Shaping a nanobody against a WYL domain-containing protein

The target was a WYL domain-containing protein from Bacillota.

Target sequence: MRIISKPIEMIAWFPTKNQPRPLRFRIQQPDESYQVVQVHRVQEVRKERLAGIDSFVFRCESEIDNQLQLYELKYLIRECRWLLYKM

Starting nanobody, numbered sequentially along the chain: QVQLVESGGGLVQAEGSLRLSCLVSGDVSADATLGWYRQAPGKQREFVARIIVLNSKQYADSVRGRFTISKDNSKKTLYLQMGSLQPEDTAVYYCRLSDKGDYWGQGTQVTVSS

Computed backbone of the complex, before any changes:
């Protein structure tokens, strides 16, 4: 996978304990339309601290057009922002 | 430097099929959008199909169900499989790549006779 770190808009579940769970997100296209992606499965979650920035990284999969896509989402904890991190 | 070269155009009878190819050379970002546009004589260039981030595919309503876009990353080639062709599909078809830059191929002529 390659790093792309693209900002995205996310609907996520935040339980009272544990890390958030991403549910679905949308990505703006060059024509300013949006693509919606359902997060079908989270395989792994890790907490990272890089350059003093705390984040959760989620290894995810989704079926898109009958093909399995693997990708990573990143949640920047202090900024409350989500990235499509790797694909 | 990215370059795009289309091929596979030609003359075909109505209800026929063609497969267009677009060879992509150069370094392309993982989130690049690859697509097909077409321009009929006297008309503006219009969207046909594209593959966007996470390999999601989008089609113009006029071609949905008849055309299939695909890519082969090992061959660096974008394809457009065109079926059930009609005279109104007659146009020059262009390959487009959008990432940090915006790149177009030279076009390939598709002519559908009645």
């Amino acid at each position: 996978m390659r790093i792309i770190s693209k900002p995205i808009e996310m609907i996520a579940w935040f339980p009272t304990k544990n890390q958030p769970r991403p549910l679905r997100f949308r990505i703006q296209q060059p024509d300013e339309s949006y693509q919606v992606v359902q997060v079908h499965r989270v395989q792994e979650v890790r907490k990272e601290r890089l350059a003093g920035i705390d984040s959760f990284v989620f290894r995810c999969e989704s079926e898109i057009d009958n093909q399995l896509q693997l990708y990573e989402l990143k949640y920047l904890i202090r900024e409350c922002r989500w990235l499509l991190y790797k694909m | 430097q990215v370059q795009l070269v289309e091929s596979g155009g030609g003359l075909v009878q109505a209800e026929g099929s063609l497969r267009l190819s677009c060879l992509v050379s150069g370094d392309v970002s993982a989130d690049a959008t690859l697509g097909w546009y077409r321009q009929a004589p006297g008309k503006q260039r219009e969207f046909v199909a594209r593959i966007i981030v996470l390999n999601s595919k989008q089609y113009a309503d006029s071609v949905r169900g008849r055309f299939t876009i695909s890519k082969d990353n090992s061959k660096k080639t974008l394809y457009l499989q065109m079926g059930s062709l009609q005279p109104e599909d007659t146009a020059v078809y262009y390959c487009r790549l959008s990432d940090k830059g915006d790149y177009w191929g030279q076009g390939t002529q598709v002519t559908v006779s009645s």

All structures here came from computer models, and every effect on binding was predicted from those models rather than measured.

The first mutant combined p.Leu54Tyr and p.Ser56His in the nanobody's CDR2 and was expected to hurt binding badly. Leu54 had rested against the target's Val37, Ile64, Tyr71 and Met87, while Ser56 only grazed the surface. The mutant could not be placed reliably on the target. Two bulky rings may have crowded the site, but neither could be blamed alone.

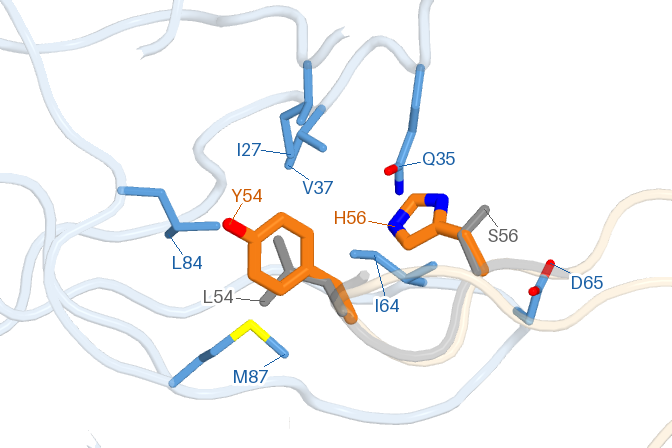
Substitutions p.Leu54Tyr and p.Ser56His laid onto the earlier pose, with old side chains gray, new ones orange and target residues, including Val37, Ile64 and Met87, blue. Throughout, dashed lines are the polar contacts of just the one model drawn; only those that persist from model to model count as bonds in the text.

The CDR2 substitution p.Ile52Thr was expected to enhance affinity. Isoleucine had lain against the target's Gln29 and Gln35; threonine kept both contacts and added a hydrogen bond to Gln35. A small branched side chain with a hydroxyl probably suited these polar neighbours better. Nearby, the backbone of binder Val53 switched its hydrogen bond from Gln35 to Gln29, and binder Thr33 and Arg50 gained packing against target Asp31 and Ser33, respectively. This mutant became the running best.

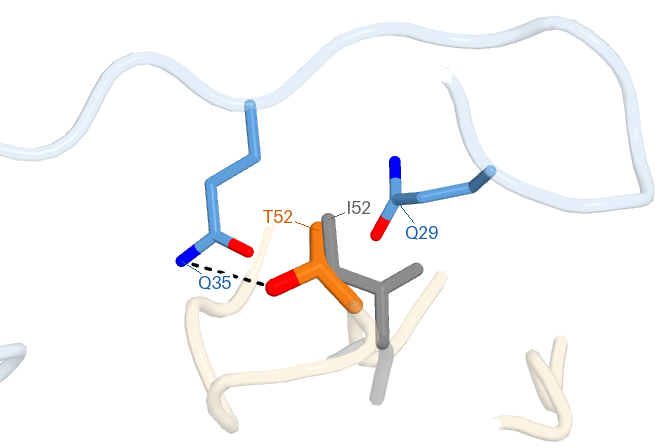
Substitution p.Ile52Thr with target Gln29 and Gln35.

Pairing p.Arg50Tyr in CDR2 with p.Ser98Asn in CDR3 was expected to reduce affinity sharply. Arg50 had formed a salt bridge with target Asp31 and a hydrogen bond with target Ser33, and Ser98 had sat against target Pro30 and Asp31. No dependable binding arrangement emerged. Losing the charge pair was a plausible cause, although both substitutions disturbed the same patch.

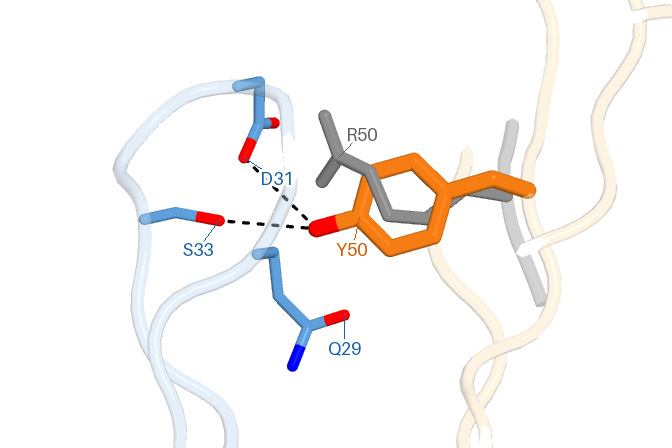
Substitution p.Arg50Tyr with target Gln29, Asp31 and Ser33.

On its own, p.Arg50Asn was expected to hurt severely, and again the complex could not be modelled with confidence. Asparagine can form hydrogen bonds, but it is neutral and much shorter than arginine, so it could not replace the salt bridge to target Asp31.

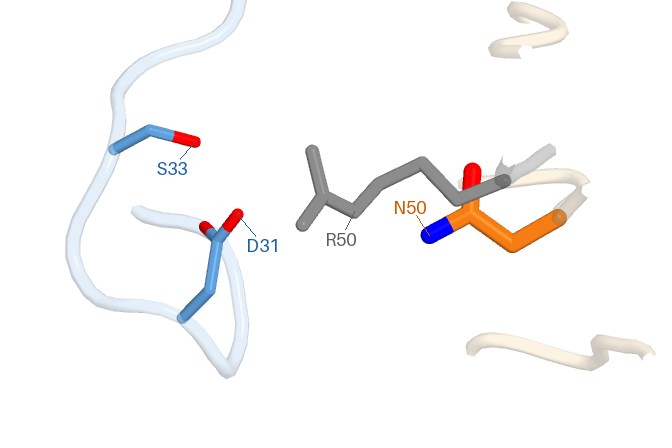
Substitution p.Arg50Asn with target Asp31 and Ser33.

With p.Arg50Gln, a large drop in affinity was expected. Glutamine merely brushed the target's Gln29 and kept none of arginine's bonds to Asp31 and Ser33. Binder Thr33 also lost its contact with target Asp31, and the Val53 backbone returned to its earlier partner, Gln35. A longer neutral amide was apparently no substitute for the charged group.

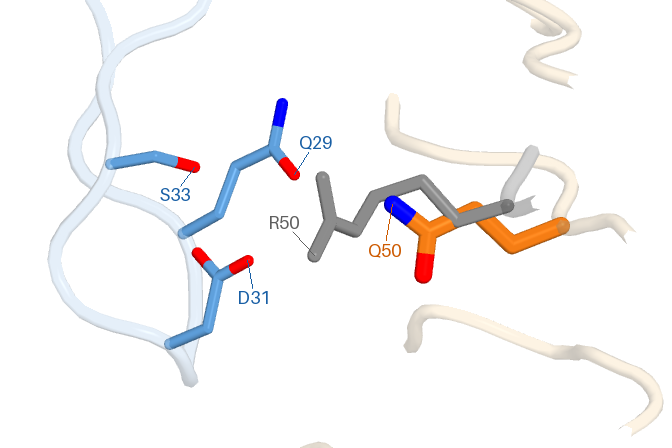
Substitution p.Arg50Gln with target Gln29, Asp31 and Ser33.

The substitution p.Arg50Ser was expected to hurt greatly. Serine offered only a short hydroxyl where arginine had reached target Asp31 and Ser33, and the mutant had no trustworthy position on the target. Together, these replacements suggested that position 50 needed positive charge, long reach or both.

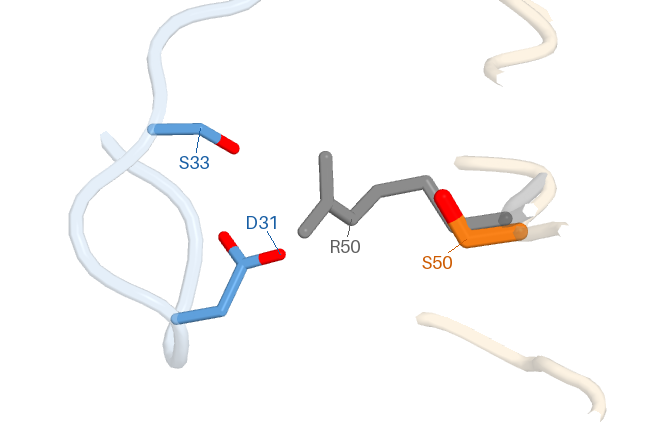
Substitution p.Arg50Ser with target Asp31 and Ser33.

In CDR1, p.Ala30Trp was expected to reduce affinity steeply. The alanine's methyl group had touched the target's Arg2, whereas the tryptophan mutant gave no reliable complex. The large indole ring may not have fitted there, though no new contacts were available to confirm this.

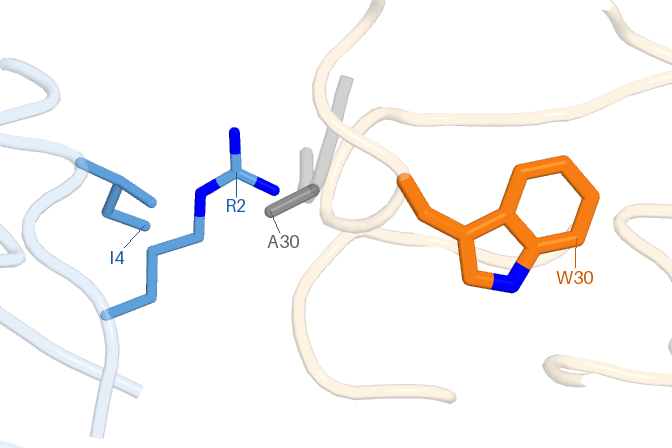
Substitution p.Ala30Trp with target Arg2 and Ile4.

The CDR3 substitution p.Asp99Tyr was expected to hurt. Aspartate had only skimmed target Pro30, and tyrosine made no lasting contact. Elsewhere, binder Thr33, Arg50 and Thr52 lost packing while Val53 and Leu54 gained some. The cost may therefore have been indirect, since the contacts at position 99 explained little. The running best still carried only p.Ile52Thr.

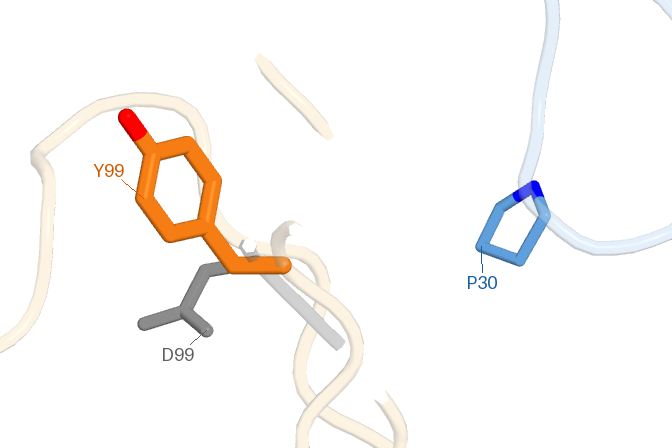
Substitution p.Asp99Tyr with target Pro30.

Together, p.Thr52Ser and p.Leu54Ile were expected to weaken binding drastically. In the running best, Thr52 hydrogen-bonded to target Gln35, and Leu54 nestled among the target's Phe25, Ile27, Val37, Leu84 and Met87. The double mutant could not be positioned with confidence. Serine lacks threonine's methyl group, and isoleucine branches closer to the backbone than leucine, so either change in shape might have spoiled the fit.

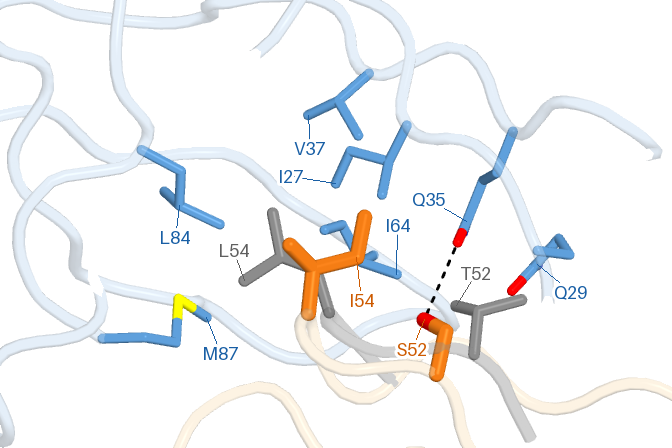
Substitutions p.Thr52Ser and p.Leu54Ile with target residues including Ile27, Gln29, Gln35, Val37 and Met87.

A mutant carrying p.Asp31Val in CDR1 and p.Thr52Ser was expected to reduce affinity. The binder's Asp31 had formed a salt bridge with target Lys6; valine instead leaned on target Ile4. Ser52 hydrogen-bonded to target Gln29 but lost threonine's packing and its bond to Gln35. Either loss could have mattered. Since Ser52 allowed a modelled complex here, the preceding mutant's outcome more likely involved Ile54.

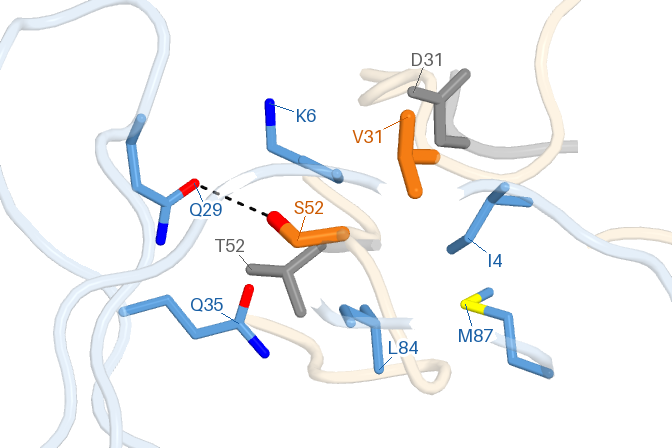
Substitutions p.Asp31Val and p.Thr52Ser with target residues including Ile4, Lys6, Gln29 and Gln35.

Binding was expected to suffer with p.Asn55Asp in CDR2. Asparagine had packed against and hydrogen-bonded to target Gln69, whereas aspartate made only glancing contact with Gln69 and Asp65. The substitution removed a hydrogen-bond donor and put a negative charge near the target's Asp65, which probably repelled it. Next door, binder Leu54 slipped away from target Phe25 and Ile27 toward Ile64.

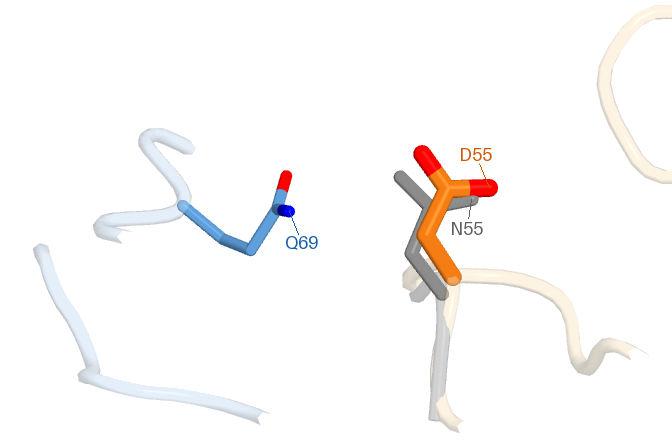
Substitution p.Asn55Asp with target Gln69.

The substitution p.Ser98Ile was expected to hurt. Serine had touched both Pro30 and Asp31 of the target, but isoleucine kept only Pro30, and binder Thr33 lost its contact with Asp31 as well. A bulkier, nonpolar side chain seemed to fit this edge of the acidic patch less well.

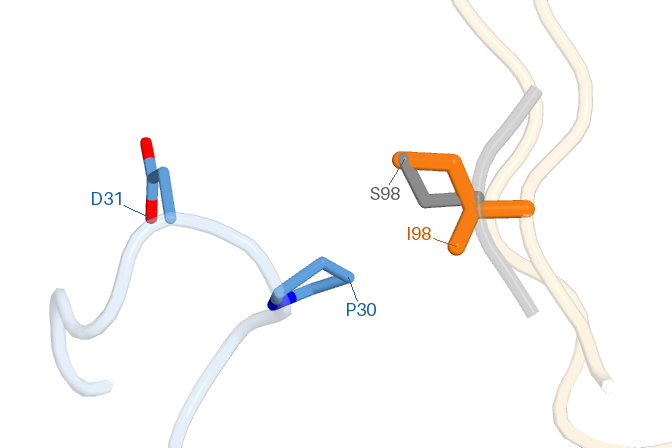
Substitution p.Ser98Ile with target Pro30 and Asp31.

The CDR2 pair p.Val53Ile and p.Ser56Gly was expected to help. Isoleucine kept valine's packing on target Gln29 and Met87 and the backbone hydrogen bond to Gln29, while also reaching Lys6 and Pro30. Glycine gave up serine's packing on target Gln35 and made only faint contacts. The extra carbon at position 53 may have filled space, and glycine may have eased the loop's turn, but their contributions were not separated. Both joined Thr52 in the running best.

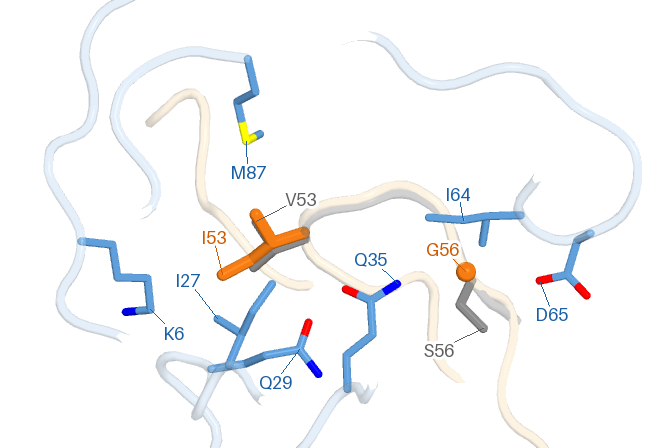
Substitutions p.Val53Ile and p.Ser56Gly with target residues including Lys6, Gln29, Gln35 and Met87.

A loss of affinity was expected from p.Ile53Phe. Phenylalanine retained the target's Gln29, Pro30 and Met87, traded Lys6 for Ile27 and added a backbone hydrogen bond to Gln35. Binder Leu54, meanwhile, lost Ile27 and picked up Ile64. The ring may have displaced its neighbour, although the contacts alone did not clearly explain the result.

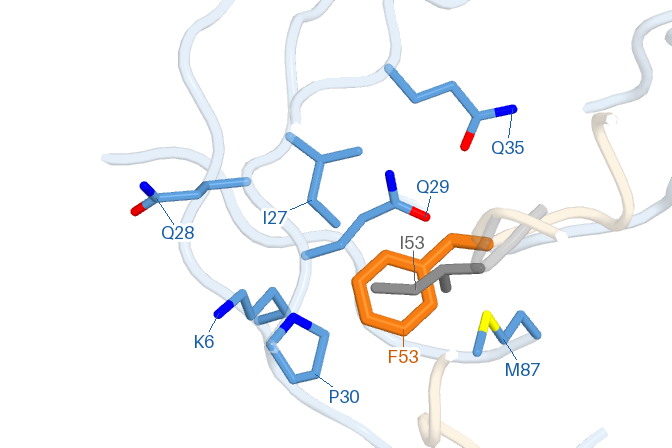
Substitution p.Ile53Phe with target residues including Lys6, Ile27, Gln29, Pro30 and Met87.

Combining p.Leu54Asn with p.Gly56Lys was expected to hurt heavily. Leu54 had occupied the hydrophobic patch formed by target Phe25, Ile27, Val37, Tyr71, Leu84 and Met87, with Gly56 at the margin. No credible complex was obtained. A polar amide would be a poor match for that patch, but the long lysine could also have disrupted the loop.

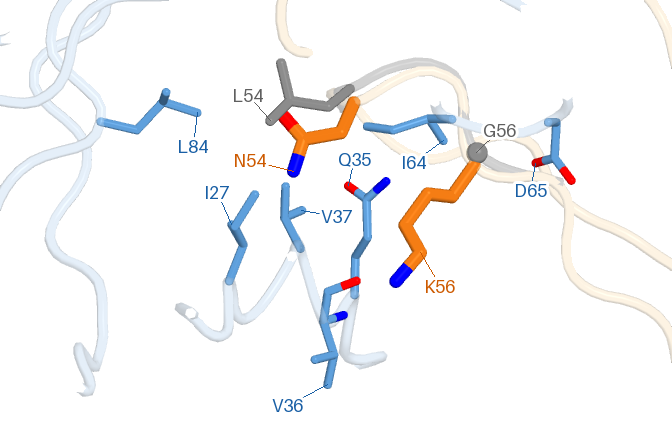
Substitutions p.Leu54Asn and p.Gly56Lys laid onto the earlier pose, with target residues including Ile27, Val37, Ile64, Asp65 and Leu84.

The CDR2 mutant with p.Ile53Thr and p.Gln58Lys was expected to reduce affinity substantially. Thr53 touched target Ile27 and Met87 but lost isoleucine's contacts with Lys6, Gln29 and Pro30, including the backbone hydrogen bond. Lys58 only grazed target Tyr34, whose backbone Gln58 had hydrogen-bonded. Packing around target Asp31 and Ser33 also thinned, and the damage could not be assigned to one substitution.

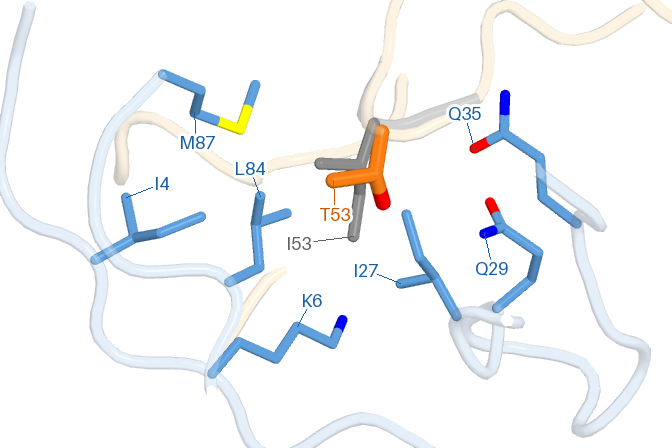
Substitution p.Ile53Thr with target residues including Lys6, Ile27, Gln29 and Met87.

In CDR1, p.Thr33Ile was expected to enhance affinity. Threonine had touched only target Asp31; isoleucine kept that contact and extended across Gln29 and Pro30. Its larger nonpolar surface probably covered the proline ring and the neighbouring side-chain carbons more fully. The substitution was carried forward.

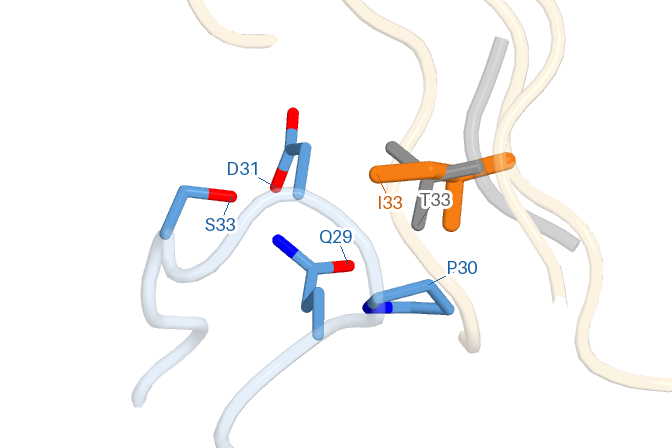
Substitution p.Thr33Ile with target Gln29, Pro30, Asp31 and Ser33.

This mutant was the best design overall. It carried p.Thr33Ile, p.Ile52Thr, p.Val53Ile and p.Ser56Gly, had a confidently modelled interface and was expected to bind far better than the starting nanobody.

Final sequence: QVQLVESGGGLVQAEGSLRLSCLVSGDVSADAILGWYRQAPGKQREFVARITILNGKQYADSVRGRFTISKDNSKKTLYLQMGSLQPEDTAVYYCRLSDKGDYWGQGTQVTVSS

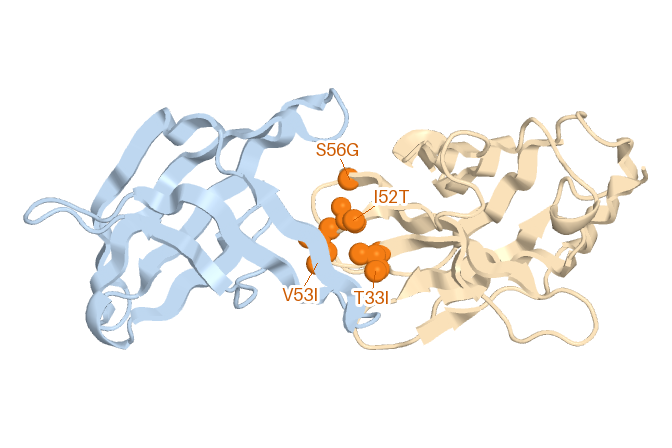
The whole final complex, with the target pale blue, the binder pale orange and side chains that differ from the start shown as orange spheres.

The predictions favored a binder that met the target's Gln29 to Gln35 stretch with well-matched polar groups. Arginine at binder position 50 paired with target Asp31 and Ser33, and every replacement tried was expected to hurt greatly. Threonine suited position 52 beside target Gln29 and Gln35. Asn55 supplied a neutral partner for target Gln69, while Gln58 bonded to the backbone of target Tyr34 and the Lys57 backbone to target Asp65.

Among nonpolar residues, the predictions favored medium-sized aliphatic side chains: isoleucine at binder position 33 over target Pro30, isoleucine at 53 against target Lys6, Gln29 and Met87, and leucine at 54 in the hydrophobic patch around target Ile27 and Val37. The evidence for Leu54 came only from double mutants, and Ile53 entered together with Gly56. Small residues were preferred at binder positions 30 and 98. The changes to avoid, on these predictions, were removing Arg50, placing a negative charge at position 55, adding bulk at 98 and introducing the aromatic rings tried at 30, 53 and 99.